# Side-chain choices in a minibinder against a Nudix hydrolase domain

The target is a Nudix hydrolase domain-containing protein from Actinomycetota.

Target sequence: MPVPDFVRTLRERVGHDLLWLSGVTAIVLHQVDGVELLLLGRRADSGEWAAVSGILEPGEQPAVAAAREVFEETRVRVQVQALAAVISGEHPVRYPNGDVSQYLDLTFLCTPDLSADPDPFDSARVGDDESLEVRWFPIDALPAPLATSTQQRLARVRAFRADPAAGTLFVRP

Starting minibinder: GPRRTFVQNFAFHDGDGELQRFTAEYELPADPSGRVSSRRDYRFLLALVKELRKAKTVEEAQAIVREMAAAQ

In silico complex, binder last:
């Protein structure tokens, strides 16, 4: 995903130093003919398959950001069903250009908005330069390589769905 | 003709009801349109996952992947 303007401005001032950023992840699930599918993009920078994610912009609501990022990257329109997890990333991410960032991760459970997009298979396509491919995969046949962060966030969504009465997942003191 | 390789992590429940996972590589004919995502590949994966639900062992599931891909 493109670096937001506010991050670019910060980098001009702080260089590669650690930035603490809020990230949104969309786990987009779609049931077709008894099979559950996950929307993934193959990242141009790593070659790994990953769920859609992006940096929350100043003043933007997290669920709005999640839906926006899905549309920008994949052209799929979604309904955001739930906030599945709120987890602080324990370790910084070091990028090839030397930038260091660490994320508060907000993981959302999403489904295609079938009223706006009645055939999300046909609508799913590369929407920007950040992905080489965009595809639906059965959750029982996920592609390799799959980003570790996506494996973790998918596991959190599965846990949330298994006990929705427990609510949004977070680490308790 | 040209072929595209896929590497995927499969999951299914075996004859004892235990969740099993395995990684498999397989090939399908490349889409003649040049599209990286095709409806043929998508329908193949849906059918494959449904057939894997019938497997009783990992060895049987692996054979299903090989046989269904070879038939394409």
């Amino acid at each position: 995903m493109p670096v937001p303007d506010f991050v670019r401005t910060l980098r001009e001032r702080v260089g590669h130093d650690l930035l603490w950023l809020s990230g949104v992840t969309a786990i987009v699930l779609h049931q077709v003919d008894g099979v559950e599918l996950l929307l993934l993009g193959r990242r141009a920078d790593s070659g790994e398959w990953a769920a859609v994610s992006g940096i929350l912009e100043p003043g933007e609501q997290p669920a709005v950001a999640a839906a926006r990022e899905v549309f920008e990257e994949t052209r799929v329109r979604v309904q955001v069903q739930a906030l599945a997890a709120v987890i602080s990333g324990e370790h910084p991410v070091r990028y090839p250009n030397g930038d260091v960032s660490q994320y508060l991760d907000l993981t959302f459970l999403c489904t295609p908005d079938l009223s706006a997009d009645p055939d999300p298979f046909d609508s799913a396509r590369v929407g920007d330069d950040e992905s080489l491919e965009v595809r639906w995969f059965p959750i029982d046949a996920l592609p390799a390589p799959l980003a570790t962060s996506t494996q973790q966030r998918l596991a959190r969504v599965r846990a949330f769905r298994a006990d929705p009465a427990a609510g949004t997942l977070f680490v308790r003191p | 003709g040209p072929r595209r390789t896929f590497v995927q992590n499969f999951a299914f429940h075996d004859g004892d009801g235990e969740l099993q996972r395995f990684t498999a590589e397989y090939e399908l004919p490349a889409d003649p349109s040049g599209r990286v995502s095709s409806r043929r590949d998508y329908r193949f994966l849906l059918a494959l996952v449904k057939e894997l639900r019938k497997a009783k062992t990992v060895e049987e599931a692996q054979a299903i992947v090989r046989e269904m891909a070879a038939a394409q």

All structures and binding outcomes here are computed predictions, and none has been measured.

## The binder's strands and the target's 140s

The first mutant is Asn9Gln, in the binder's first strand, where Asn9 makes a backbone-to-backbone hydrogen bond with target Leu142. The predicted consequence is preserved binding. Gln9 makes the same bond, which uses no side-chain atoms, so an extra methylene probably has little to act on. The starting design remains the incumbent, meaning the best design so far and the parent of the next mutant.

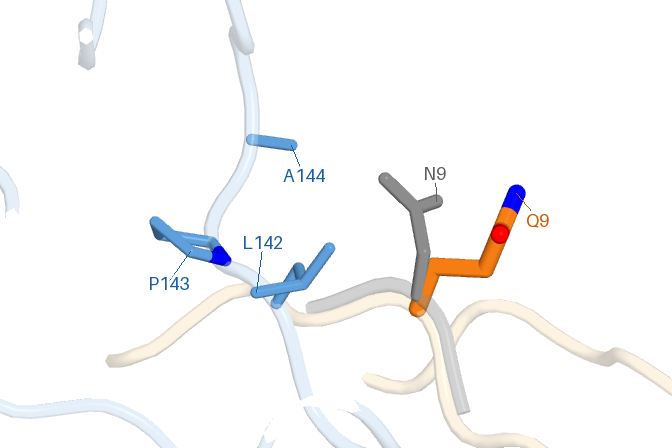
Asn9Gln, with the old side chain in gray, the new one in orange, and target Leu142, Pro143 and Ala144 in blue. In every panel, a dashed line is a polar contact in that particular model; the description keeps to bonds found in a majority of the models.

Ala11Arg lies further along that strand, where Ala11 rests against target Asp140 and pairs with its backbone. Relative to the incumbent, the modelled association is essentially unaltered. Arg11 keeps the backbone bond and adds a salt bridge to Asp140, but it also lies against the target's positively charged Arg158. Attraction and repulsion may roughly cancel, and Ala11 stays.

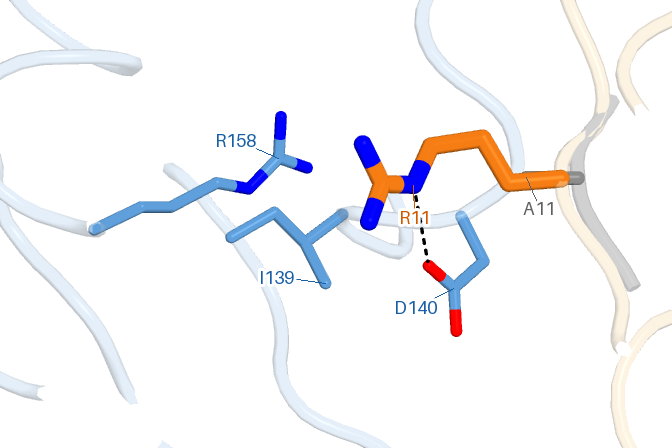
Ala11Arg beside target Ile139, Asp140 and Arg158.

Arg21Lys changes a second-strand residue whose positive charge sits near that of target Arg158. On this prediction, binding would be about the same. Lys21 has no steady contact with the target, so the close approach of like charges disappears without evident benefit. That suggests the repulsion costs little, and the substitution is not carried forward.

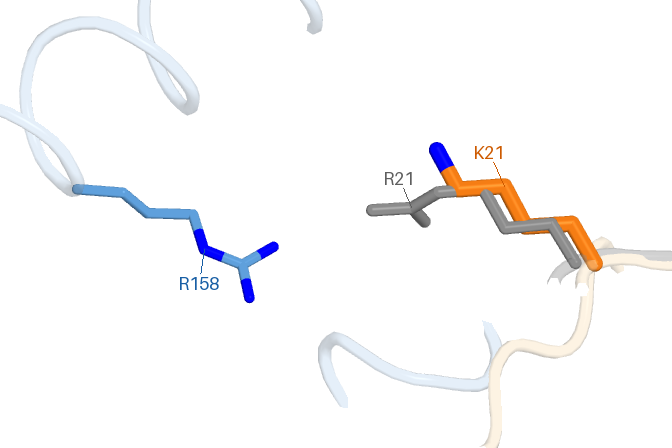
Arg21Lys with target Arg158.

## Helix and strand around target Pro138 and Asp140

Val49Trp puts the largest side chain into the binder's first helix, where Val49 sits against target Pro138. The modelled interface is likely far worse than the incumbent's. Trp49 touches target Val35 and Asp140 instead of Pro138, and neighbouring binder Lys50 loses its backbone hydrogen bond and packing with target Asp33. The indole is probably too big for the valine's space and disturbs the helix's seating, so Val49 stays.

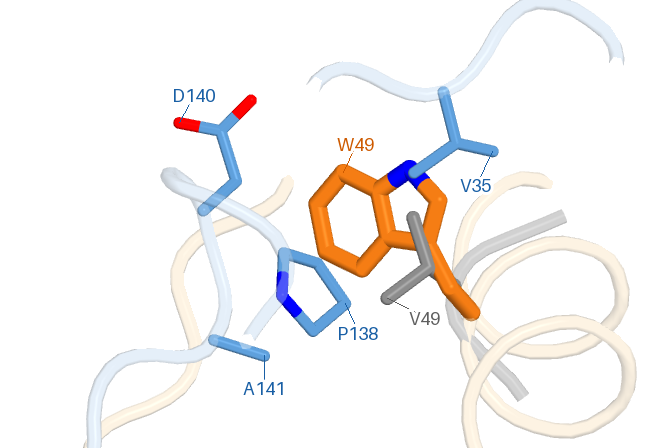
Val49Trp among target Val35, Pro138, Asp140 and Ala141.

Ala11Ser adds a hydroxyl to the strand alanine that touches target Asp140. This variant should bind about as well as the incumbent, according to the prediction. Ser11 retains the backbone pairing and trades the alanine's packing for a hydrogen bond to Asp140. With alanine, arginine and serine ranking alike, the backbone seems to matter most here, and the incumbent is unchanged.

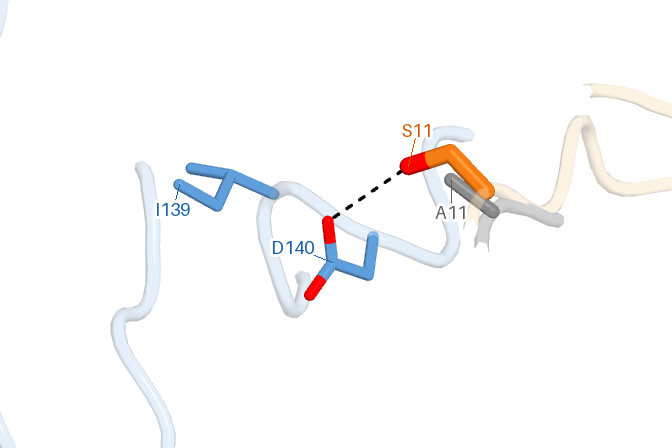
Ala11Ser next to target Ile139 and Asp140.

## The helix against target residues 32 to 37

Leu46Ile moves the branch point of a helix side chain that leans on target Val35. The predicted consequence is strengthened binding. Ile46 reaches target Val32 and Leu37 as well as Val35, so its shape appears to suit this hydrophobic strand surface better at the same volume.

Other contacts shift too. Binder Val49 now meets target Val35, binder Phe6 meets Arg135, and binder Gln8 meets Phe137. Meanwhile binder Tyr42 leaves target Leu37, and binder Lys50 gives up its hydrogen bond and packing with Asp33. This mutant becomes the incumbent, and Ile46 is carried forward.

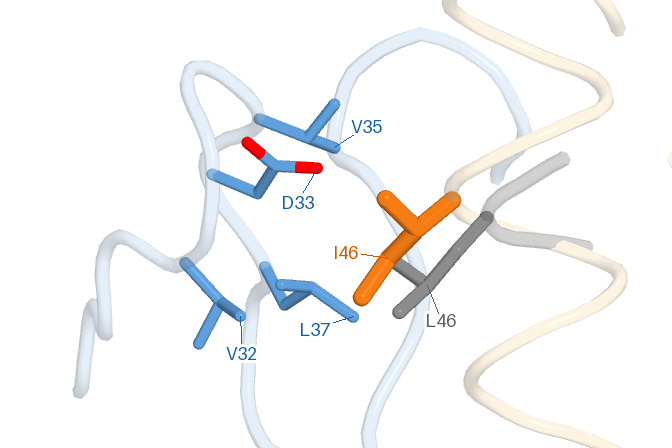
Leu46Ile with target Val32, Asp33, Val35 and Leu37.

Arg53Thr shortens a helix residue that hydrogen-bonds to the backbone of Gly34 in a target loop. Compared with the incumbent, it weakens the predicted association. Thr53 makes no lasting contact with the target, presumably because it cannot span the gap that arginine's long side chain crosses. Arg53 is retained.

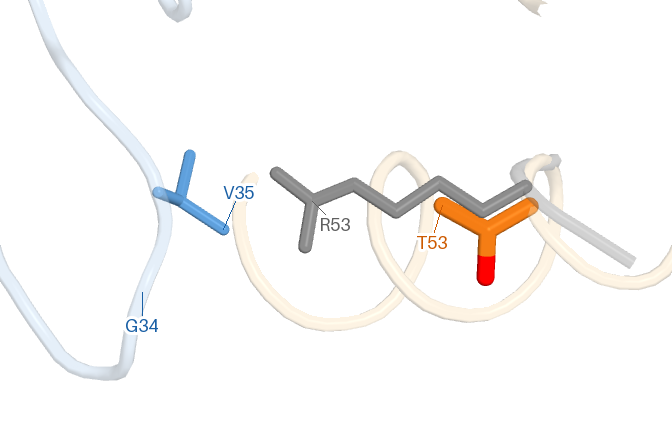
Arg53Thr with target Gly34 and Val35.

## Strand and helix along target residues 135 to 144

Gln8Ala trims a first-strand residue that lies against target Phe137, Leu142 and Pro143 and hydrogen-bonds to the backbone of Ala141. On this prediction, it would make little difference to binding. Ala8 only grazes target residues 141 to 144, but binder Phe6 picks up target Phe137, and binder Val36 gains a backbone hydrogen bond to target Arg135. These may compensate, or the glutamine may contribute less than its contacts suggest. The incumbent keeps Gln8.

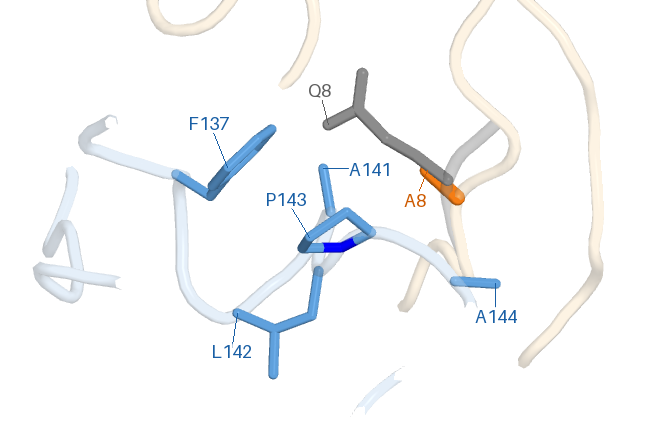
Gln8Ala with target Phe137, Ala141, Leu142, Pro143 and Ala144.

Phe10Ile replaces the strand's aromatic contact with target Ala141 by a smaller, branched side chain. The computed interface is likely on a par with the incumbent's. Ile10 still touches Ala141, although binder Ala11 no longer rests against target Asp140. Covering an alanine's methyl group apparently needs no ring, but with nothing gained, Phe10 stays.

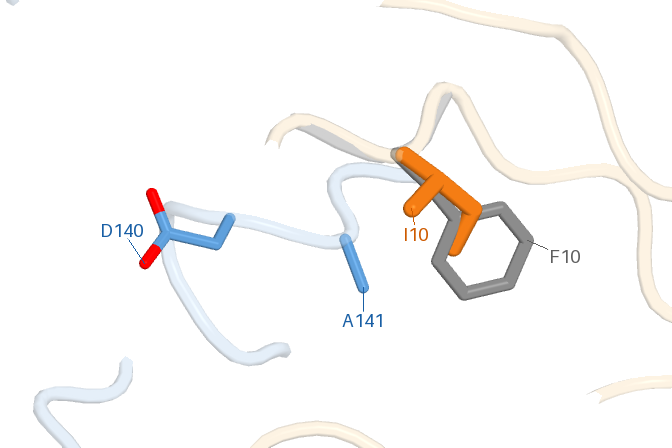
Phe10Ile beside target Asp140 and Ala141.

Tyr42Ser removes a ring from the helix where it meets target Phe121. The variant is expected to bind about as tightly as the incumbent. Ser42 still touches Phe121 and hydrogen-bonds to the backbone of target Trp136, while binder Arg43 also settles against Phe121. Losses elsewhere include binder Phe6's contact with target Arg135 and binder Lys50's salt bridge to target Asp33. The exchanges plausibly balance, and the substitution is not kept.

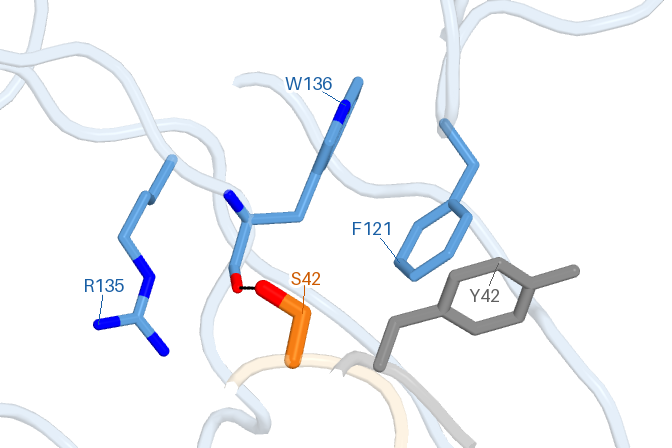
Tyr42Ser with target Phe121, Arg135 and Trp136.

Phe6Ile alters the first-strand residue that lies against target Arg135 in the incumbent. The predicted result is weakened binding. Ile6 finds no steady partner on the target, perhaps because it lacks the reach and flat face that let a ring lie along an arginine. That contact is not a full explanation, since Tyr42Ser loses it at no apparent cost. Phe6 stays.

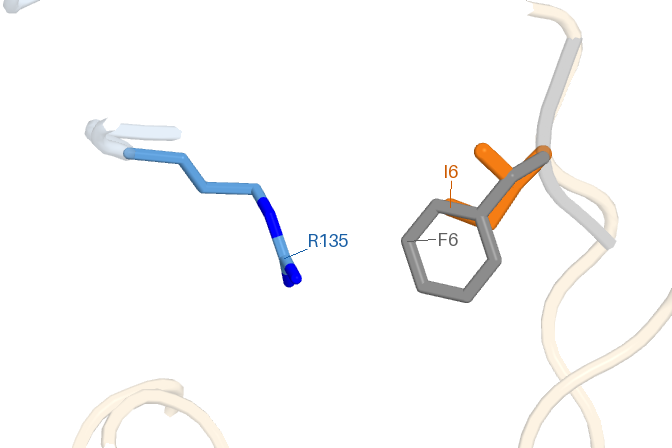
Phe6Ile with target Arg135.

## The hydrophobic face of the helix

Val49Leu adds a single carbon to the valine that now touches target Val35 and Pro138. Relative to the incumbent, it greatly weakens the modelled association. Leu49 keeps Pro138 but exchanges Val35 for the charged Asp140, and binder Ile46 loses target Val32 and Leu37. Both leucine and tryptophan reach Asp140 and fare much worse than valine, which suggests a tight space where extra bulk displaces the helix. Val49 is kept.

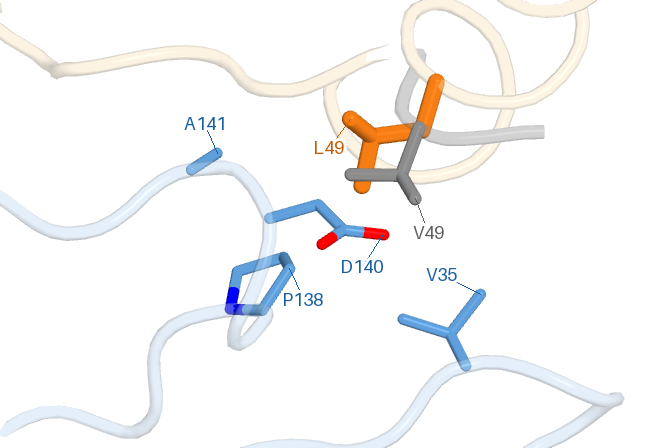
Val49Leu among target Val35, Pro138, Asp140 and Ala141.

Ile46Ser puts a small polar residue where isoleucine spans target Val32, Val35 and Leu37. On this prediction, binding would be weaker. Ser46 touches only Val35, binder Val49 loses its own contact with that residue, and the salt bridge from binder Lys50 to target Asp33 disappears. Serine probably leaves much of the hydrophobic patch uncovered, so Ile46 remains.

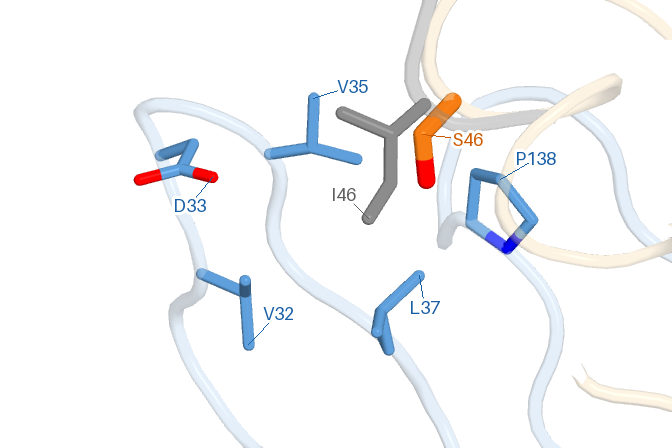
Ile46Ser with target Val32, Asp33, Val35, Leu37 and Pro138.

## Around target Ala141 and Arg135

Phe10Trp enlarges the strand's ring beside target Ala141. The modelled interface is likely worse than the incumbent's. Trp10 still meets Ala141, and binder Ala11 stops resting against target Asp140. Phe10Ile shows that same loss without a penalty, so the contacts do not explain the result, though the indole's bulk might. The incumbent keeps Phe10.

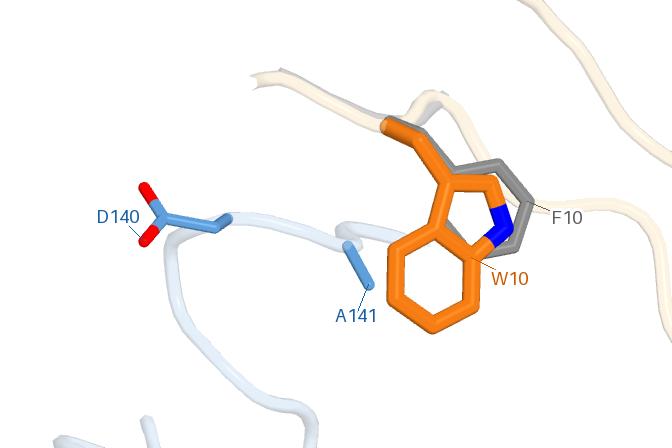
Phe10Trp beside target Asp140 and Ala141.

Asp41Leu swaps a helix carboxylate that only brushes target Arg135 for a hydrophobic side chain of similar shape. This variant is predicted to bind more tightly than the incumbent. Leu41 lies against target Arg135 and Phe137, and binder Val36 gains a backbone hydrogen bond to Arg135. Leucine probably suits the site because both the phenyl ring and the arginine's aliphatic stem offer nonpolar surface to bury.

The gain comes even though binder Phe6 leaves Arg135, binder Arg39 loses its salt bridge to target Asp119, and binder Arg4 sits near the like charges of target Arg42 and Arg135. Leu41 is carried forward.

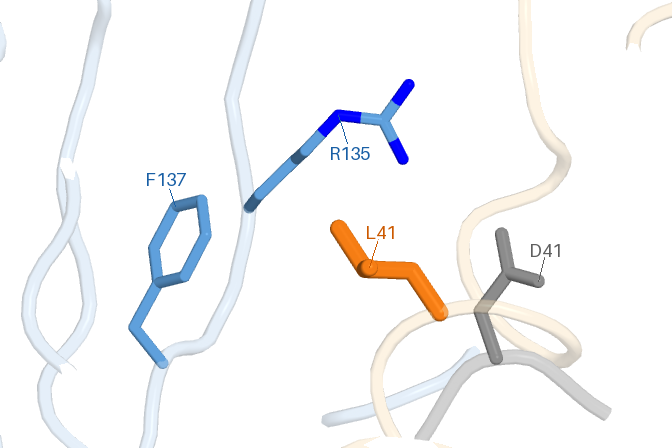
Asp41Leu with target Arg135 and Phe137.

## The whole interface

The best design in the series combines Leu46Ile and Asp41Leu. Its predicted binding ranks far above that of the start, and its interface is modelled with confidence.

Final sequence: GPRRTFVQNFAFHDGDGELQRFTAEYELPADPSGRVSSRRLYRFLIALVKELRKAKTVEEAQAIVREMAAAQ

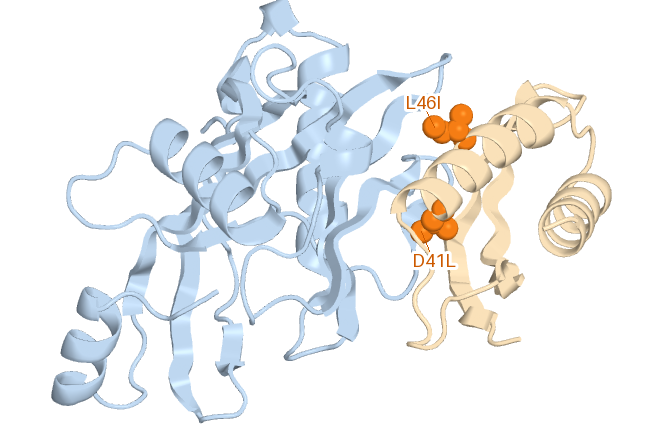
The final complex, with the target in pale blue, the binder in pale orange, and the substituted side chains Leu41 and Ile46 as orange spheres.

The predictions favor a binder that pairs a strand with the target's backbone and lays a closely fitted hydrophobic helix beside it. Binder Val7, Asn9 and Ala11 make the backbone bonds to target Ala144, Leu142 and Asp140, respectively. The side chains tried at binder positions 8, 9 and 11 make little difference. Position 10 accepts phenylalanine or isoleucine, while position 6 does better with phenylalanine than isoleucine.

On the binder's helix, the predictions favor leucine at 41 against target Arg135 and Phe137, and isoleucine at 46 across target Val32, Val35 and Leu37. They also favor a compact valine at 49 against target Val35 and Pro138, and a long hydrogen-bond donor, arginine, at 53 to reach target Gly34.

Above all, they argue against extra bulk at binder position 49. Serine at 46, threonine at 53 and tryptophan at 10 are also disfavored, and adjusting the charged residues near target Arg158 brings no predicted gain in the mutants tried.